# Designing a minibinder against a Pseudomonas DUF3135 protein

The target was a DUF3135 domain-containing protein from Pseudomonas: MTEVISSERAIWDAFNEDHRFEGLRSIRKLHTDPMNELRRDFKGFREGKNELTPNTVPVLRFKLLRMLQLQHAVTSACDVISTDFEPVRARILKDFDTQFEAAYMAQVNTWLELIESGSPSA

The starting binder was: SSPQEGLENIYDRIQEVKENLFSMSEEDLDEIKEELLEELEKIDISEEKKRSVASFIRNIFFLLKEALQDFLEIDKSIREISGQ

Predicted starting complex, target first:
């Protein structure tokens, strides 16, 4: 465990020092806060403080889709070496709109159906 | 041509991982990463270039693993909520 943590820290430090990944680091930093927000929402559901209602479902759907969009941006750009990240960002957004949004929305809807039904599922 | 082919094979395998990421386990990612690093060591290129490519591979798989971990956490959390 300690060796794994130290190895991940060394990789993270090297990544943060490499200017070729500055654009990707920006996308990754945007990822952390939305994920923490989701964690708080999930805690509220576990504790019975949050409910899915016609007013709250659209908000949770948006948050889940946003997380998948950010994960897509990270995975699509992870092997791009560029100091000019705007063309890469533009390509990722285009690919999301044309190829992946329907699949990610289907995943989000599957997750929401699980919560609404109260059934465990894969 | 052989060194170029070896590097292209590594790149192609990385693209396959990216396309199938959310169907994988974290152990799958660790295994593939180590396999690619082993394949890199067999390629007839300078040690400096091997070090640079190895760093690139490790950075890629660190980011892929983070994205997979978050996806799996969301899925697990939703299943737990739905099963309560």
């Amino acid at each position: 465990m300690t060796e794994v943590i130290s190895s991940e820290r060394a990789i993270w430090d090297a990544f943060n020092e490499d200017h070729r990944f500055e654009g990707l680091r920006s996308i990754r930093k945007l990822h952390t806060d939305p994920m923490n927000e989701l964690r708080r929402d999930f805690k509220g559901f576990r504790e019975g403080k949050n409910e899915l209602t016609p007013n709250t479902v659209p908000v949770l759907r948006f948050k889940l889709l946003r997380m998948l969009q950010l994960q897509h941006a990270v995975t699509s750009a992870c092997d791009v070496i560029s100091t000019d990240f705007e063309p890469v960002r533009a390509r990722i957004l285009k690919d999301f709109d044309t190829q992946f949004e329907a699949a990610y929305m289907a995943q989000v809807n599957t997750w929401l159906e699980l919560i609404e039904s109260g059934s465990p599922s894969a | 041509s052989s060194p170029q082919e070896g590097l292209e094979n590594i790149y192609d395998r990385i693209q396959e991982v990216k396309e199938n990421l959310f169907s994988m386990s974290e152990e799958d990612l660790d295994e593939i990463k180590e396999e690619l690093l082993e394949e890199l060591e067999k390629i007839d290129i300078s040690e400096e270039k091997k070090r640079s490519v190895a760093s690139f591979i490790r950075n890629i798989f660190f980011l892929l693993k983070e994205a997979l971990q978050d996806f799996l956490e969301i899925d697990k959390s939703i299943r737990e909520i739905s099963g309560q």

Every structure and change in binding described here was predicted by computation, and none was measured.

## The binder's third helix

The first candidate combined Y11K, L21A and F56W. Binder Tyr11 had grazed target Asp79, Leu21 had rested on target Thr75, and Phe56 had lain against target Phe21 and Ile81. The trio was expected to weaken the complex greatly. No reliable bound structure emerged, so the cause remained open.

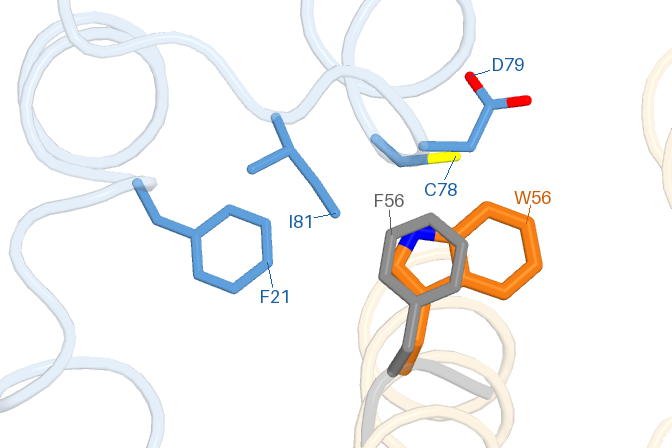
F56W near target Phe21, Cys78, Asp79 and Ile81, with the old side chain gray, the new one orange and target residues blue. In every panel, a dashed line is a polar contact in that particular model; the discussion ignores those that don't recur across predictions.

I81W enlarged binder Ile81, which sat among target Phe42, Phe45 and Ile115. One would expect this variant to bind far more weakly than the parent sequence, still the starting design. It could not be placed with confidence, perhaps because the indole was too bulky for this hydrophobic site.

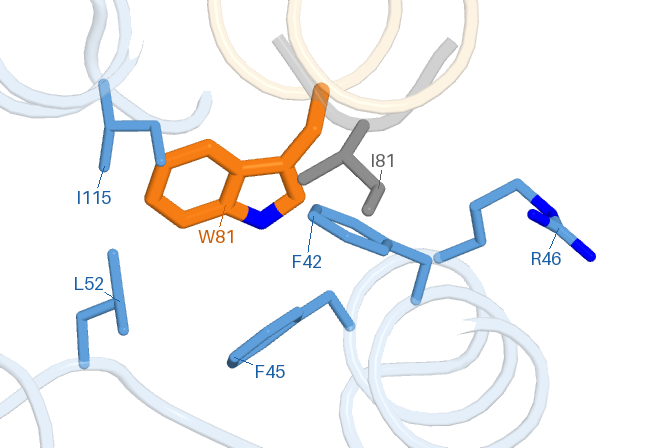
I81W near target Phe42, Phe45 and Ile115.

I60V trimmed a carbon from binder Ile60, which touched target Cys78 and Asp79. The predicted binding call was essentially no change, and the parent sequence stayed. Valine reached the same residues, suggesting that the extra carbon was dispensable.

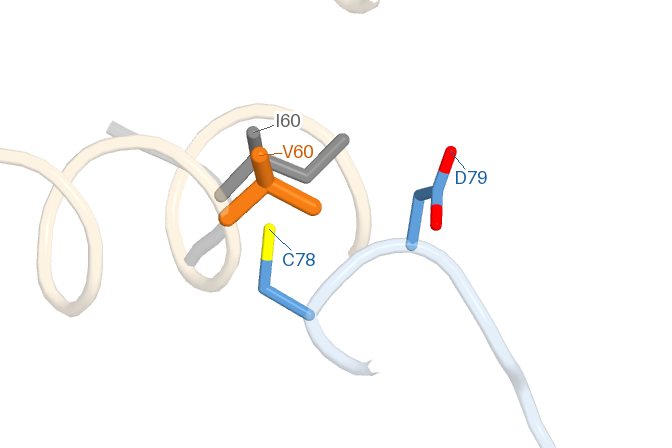
I60V beside target Cys78 and Asp79.

I78T replaced binder Ile78, which lay among target Phe42, Leu64, Trp111, Leu114 and Ile115. The substitution was expected to weaken the complex severely. No dependable pose was found; threonine probably filled less of this nonpolar pocket while burying a hydroxyl group.

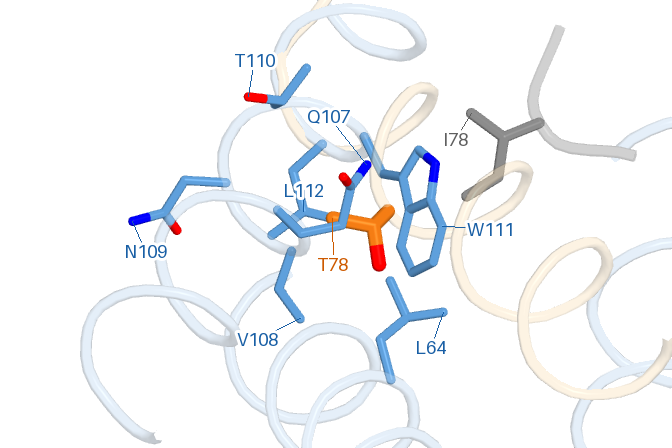
I78T near target Leu64 and Trp111.

L64N, D70T and S77W came together. Binder Leu64 had touched target Thr75 and Cys78, and Ser77 target Phe42. Binder Asp70 had contacted target Met35, hydrogen-bonded to His31 and formed a salt bridge with Arg39. One would expect much weaker binding than with the parent sequence. Without a trustworthy structure, lost packing, lost charge pairing and crowding all remained possible causes.

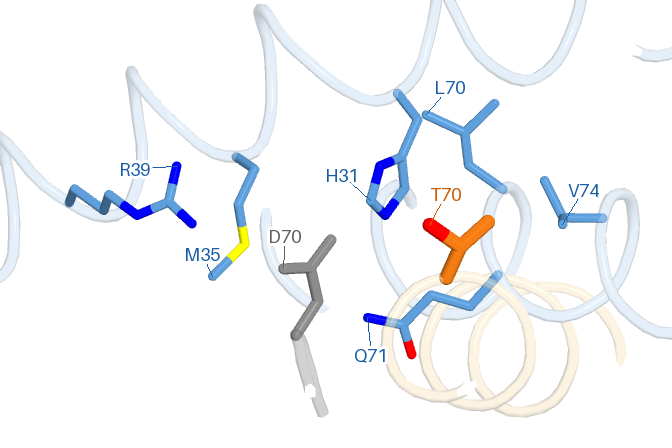
D70T near target His31, Met35 and Arg39.

S82D put a charge in place of binder Ser82, which rested on target Leu114. The computed call was a large loss of binding. The binder's placement became uncertain, plausibly because a carboxylate is costly to strip of water beside a leucine.

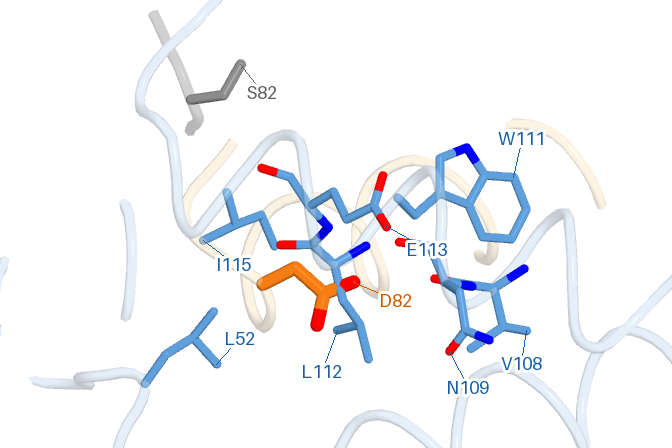
S82D near target Trp111, Glu113 and Ile115.

The next candidate carried I60D, F62I and D70N. Binder Ile60 had met target Cys78 and Asp79, Phe62 target Trp12, and Asp70 target His31, Met35 and Arg39. The set was expected to weaken the complex sharply, and it gave no credible pose. Repulsion between binder Asp60 and target Asp79 may have contributed.

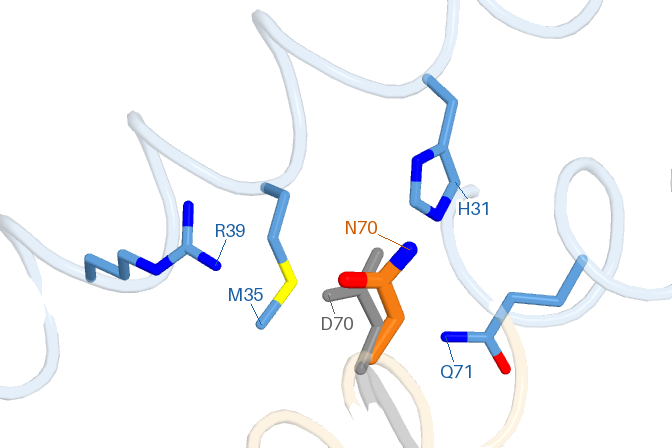
D70N near target His31, Met35, Arg39 and Gln71.

F56Y, I60M and Q84N followed. Binder Phe56 had contacted target Phe21 and Ile81, and Ile60 target Cys78 and Asp79, while Gln84 had no steady partner. One would expect this variant to bind more tightly, and it became the parent sequence.

The pose shifted. Binder Tyr56 lay against target Cys78, Ser82 and Phe85 and hydrogen-bonded to Asp79. Binder Met60 met target Thr75 and Cys78, and Asn84 brushed target Leu114. Elsewhere, binder Tyr11 reached target Val88 and Ile92, and Lys49 reached target Asp84. Tyrosine's hydroxyl, which phenylalanine lacks, may have favored this arrangement, but no substitution could be credited alone.

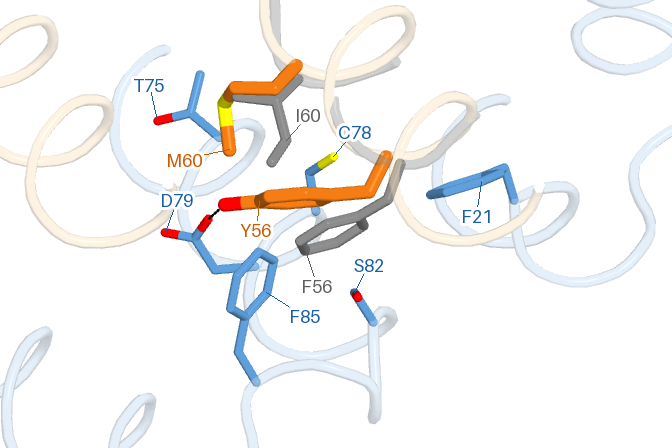
F56Y and I60M with target Phe21, Thr75, Cys78, Asp79, Ser82 and Phe85.

M60K then altered binder Met60, which touched target Thr75 and Cys78. The predicted call was a large loss of binding, with no convincing complex. Lysine resembles methionine in length, so partial burial of its charge was the likely problem, even with target Asp79 nearby.

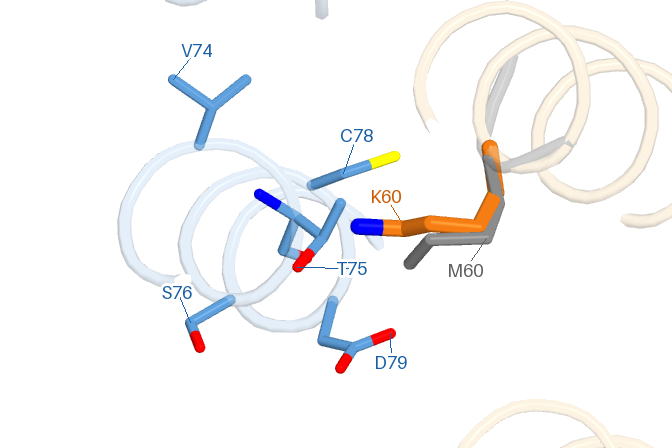
M60K near target Thr75, Cys78 and Asp79.

## The face formed by the first and third helices

E19Y, L63V and D70H were combined. Binder Glu19 had touched target Phe100, and Leu63 target Leu24, Arg28, Val74 and Cys78. Binder Asp70 had rested on target Met35 and hydrogen-bonded to His31 and Gln71. The combination was expected to weaken the complex greatly, and no pose was dependable. Valine's shorter reach and the missing carboxylate were both possible reasons.

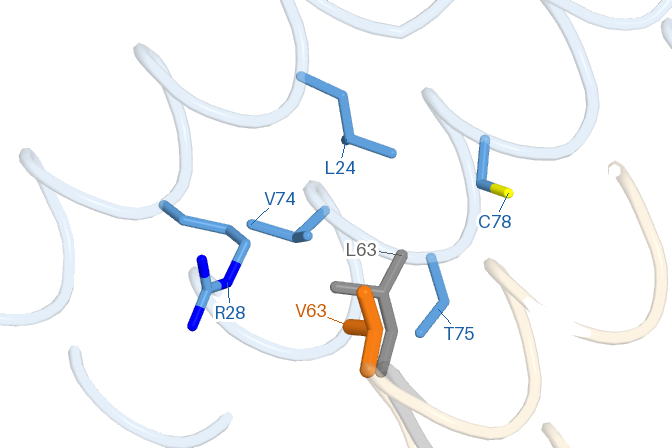
L63V near target Leu24, Arg28, Val74 and Cys78.

Another candidate joined Y11R, V53K and R58W. Binder Tyr11 had nestled among target Asp79, Phe85, Val88, Arg89 and Ile92. Binder Val53 had touched target Asp84, and Arg58 had no lasting contact. One would expect far weaker binding than with the parent sequence. The bound arrangement was unresolved, though arginine may have suited the largely nonpolar patch beside target Arg89 poorly.

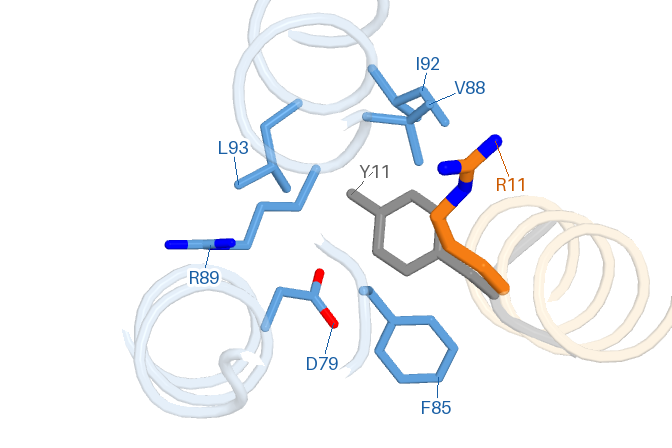
Y11R near target Phe85, Val88, Arg89 and Ile92.

E80W replaced binder Glu80, which only skimmed target Arg46. The computed binding call was a large loss, and the binder could not be reliably positioned. So light a contact did not readily explain this, although an attraction between opposite charges may have been lost.

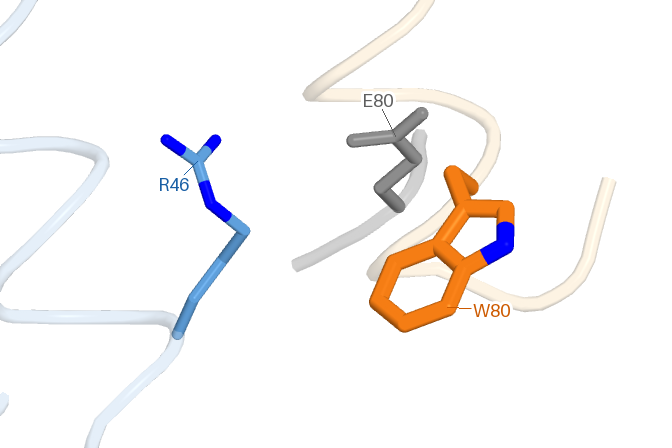
E80W beside target Arg46.

K18A, S55L and Y56I came next. Binder Lys18 had formed a salt bridge with target Asp79, and Ser55 a hydrogen bond with target Asp18. Binder Tyr56 had hydrogen-bonded to target Asp79 and touched Cys78, Ser82 and Phe85. These substitutions were expected to weaken the complex severely.

Binder Ala18 now met target Phe96 and Phe100, Leu55 target Phe21 and Ile81, and Ile56 only target Ile81. Binder Glu19 and Phe22 gained contacts, but Tyr11 left target Phe85, and hydrogen bonds from binder Gln15 to target Asp79 and from the binder's Ser52 backbone to target Arg20 disappeared. The new packing apparently could not replace the polar network.

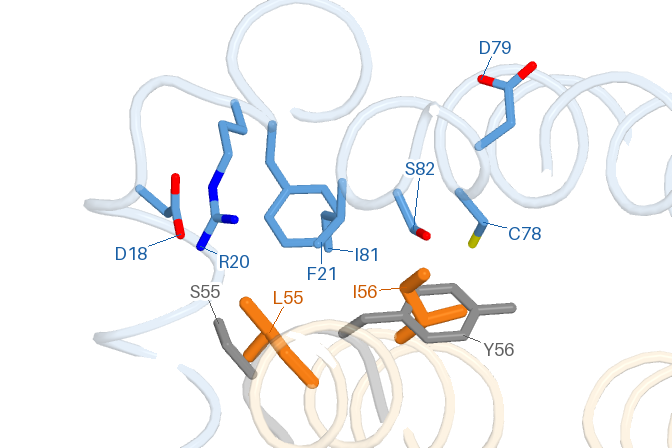
Y56I and S55L with target Asp18, Phe21, Asp79 and Ile81.

L7M, Y56M and I74E changed binder Leu7, which touched target Phe85; Tyr56, which hydrogen-bonded to target Asp79; and Ile74, surrounded by target Met35, Leu38, Phe42, Met67 and Trp111. One would expect this variant to bind much more weakly than the parent sequence. No reliable structure resulted. Burying glutamate was a plausible cause, as was losing the tyrosine.

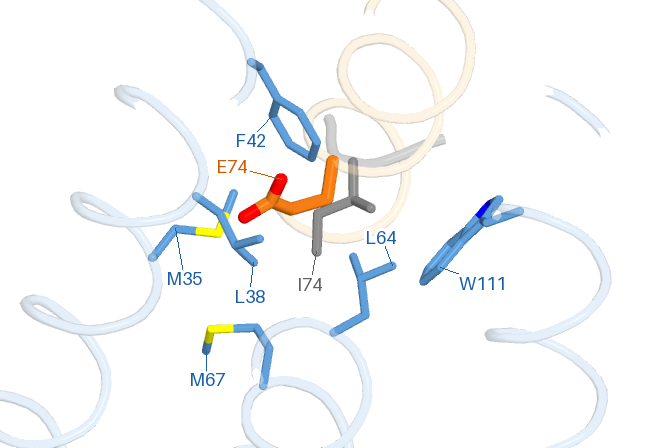
I74E among target Met35, Leu38, Phe42, Met67 and Trp111.

## The target's C-terminal helical surface

E19L replaced binder Glu19, which lay against target Phe100. The predicted binding call was a gain, and the substitution joined the parent sequence. Leucine kept that contact and added target Phe96 and Gln99. Binder Tyr11 and Gln15 also reached target Leu93, although Tyr11 left target Val88. A nonpolar side chain probably suited this aromatic surface better than a carboxylate did.

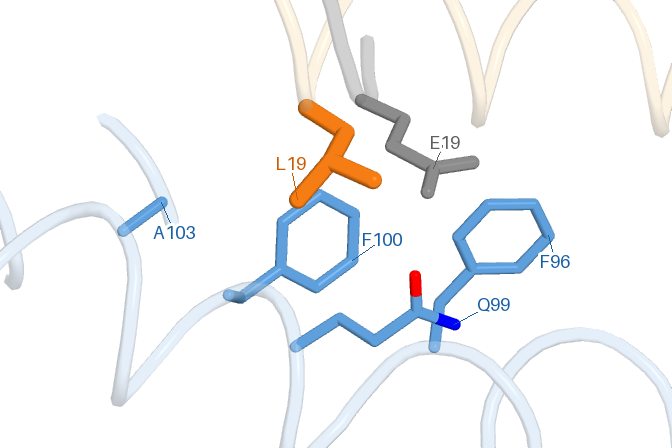
E19L with target Phe96, Gln99, Phe100 and Ala103.

Y11W, F22M and A67Q were tried together. Binder Tyr11 had touched target Asp79, Phe85, Arg89, Ile92 and Leu93; Phe22, target Leu68, Tyr104 and Gln107; and Ala67, target Gln71. The set was expected to leave the complex about as strong, and was not carried forward.

Binder Trp11 added target Val88 and Phe96 but left Asp79, and binder Gln67 hydrogen-bonded to the backbone of target Gln71. However, binder Met22 kept only target Gln107, Gln15 lost target Leu93, and Asn59 and Phe62 lost target Phe15. Gains and losses may have cancelled.

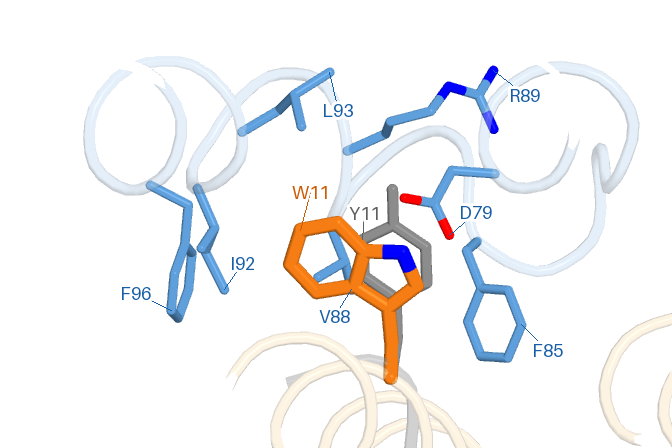
Y11W with target Phe85, Val88, Ile92, Leu93 and Phe96.

R79I replaced binder Arg79, which leaned on target Leu114. One would expect far weaker binding than with the parent sequence. No trustworthy pose emerged, and the old contact offered no explanation, since isoleucine ordinarily packs well against leucine.

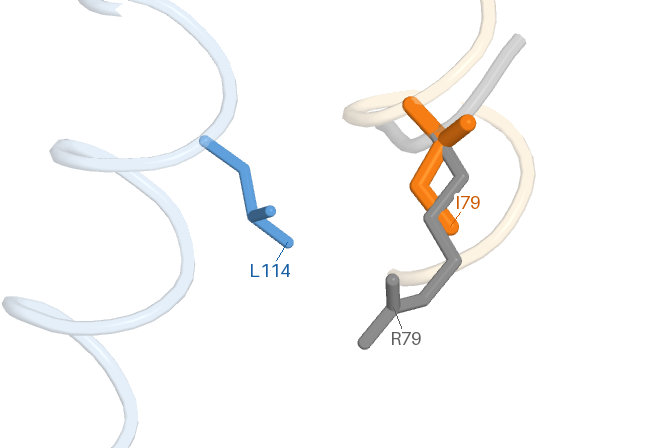
R79I beside target Leu114.

Y11K, F22L and M60N altered binder Tyr11, in the patch around target Phe85 and Ile92; Phe22, against target Leu68, Tyr104 and Gln107; and Met60, against target Thr75 and Cys78. The computed call was a large loss of binding, with the placement uncertain. Added polarity at binder positions 11 and 60 may have been responsible, in keeping with earlier candidates.

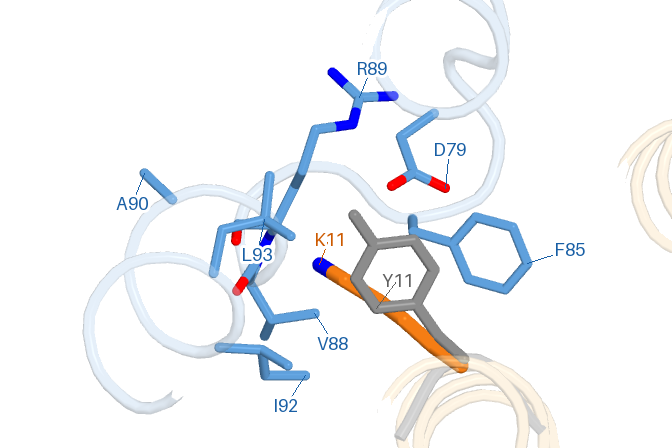
Y11K near target Phe85, Arg89, Ile92 and Leu93.

Y11L, S25T and N59V changed binder Tyr11 in that same patch; Ser25, which had no stable contact; and Asn59, which touched target Phe15 and Phe21. They were expected to leave the strength of the complex essentially unchanged, and the parent sequence stayed.

Binder Leu11 retained target Phe85, Arg89 and Ile92, while Thr25 remained unengaged. Binder Val59 added target Ala14 and Cys78, and Glu66 gained packing against target Arg28. Position 11 seemed able to do without an aromatic ring, although the added contacts may have compensated.

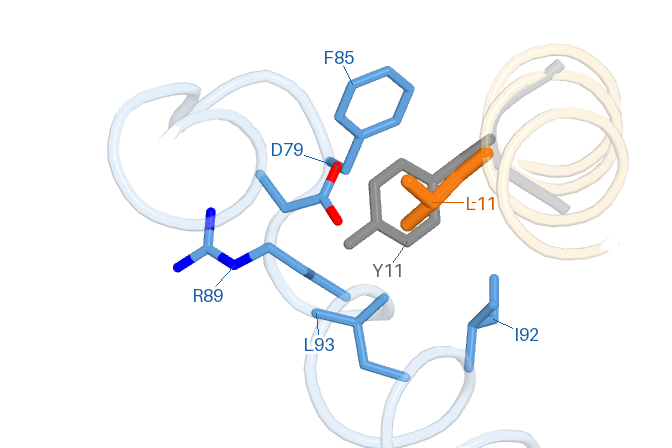
Y11L with target Asp79, Phe85, Arg89, Ile92 and Leu93.

## The whole interface

The best design carried E19L, F56Y, I60M and Q84N and was predicted to bind far better than the start, with a confidently modelled interface: SSPQEGLENIYDRIQEVKLNLFSMSEEDLDEIKEELLEELEKIDISEEKKRSVASYIRNMFFLLKEALQDFLEIDKSIREISGN

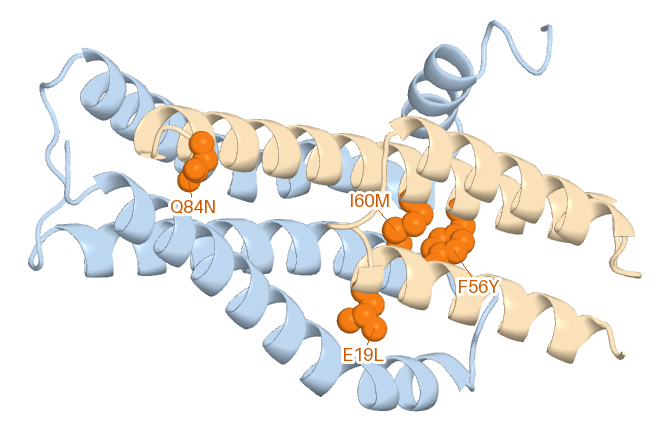
The final complex, with the target pale blue, the binder pale orange and side chains that differ from the start as orange spheres.

The predictions favored well-fitted hydrophobic side chains at binder positions 74, 78 and 81, around target Phe42 and Trp111. They also favored leucine at 19 against target Phe96 and Phe100, a nonpolar residue at 60 beside target Cys78, and a sizeable hydrophobic one at 11. Around target Asp79, the preferred design offered polar partners in binder Gln15, Lys18 and Tyr56, and it retained binder Asp70, although none of these was tested alone.

Single substitutions argued for keeping binder Arg79 and Glu80, the latter forming a salt bridge with target Arg46 in the final model. The predictions were equally clear on what to avoid in the binder: lysine at 60, threonine at 78, tryptophan at 81 and aspartate at 82.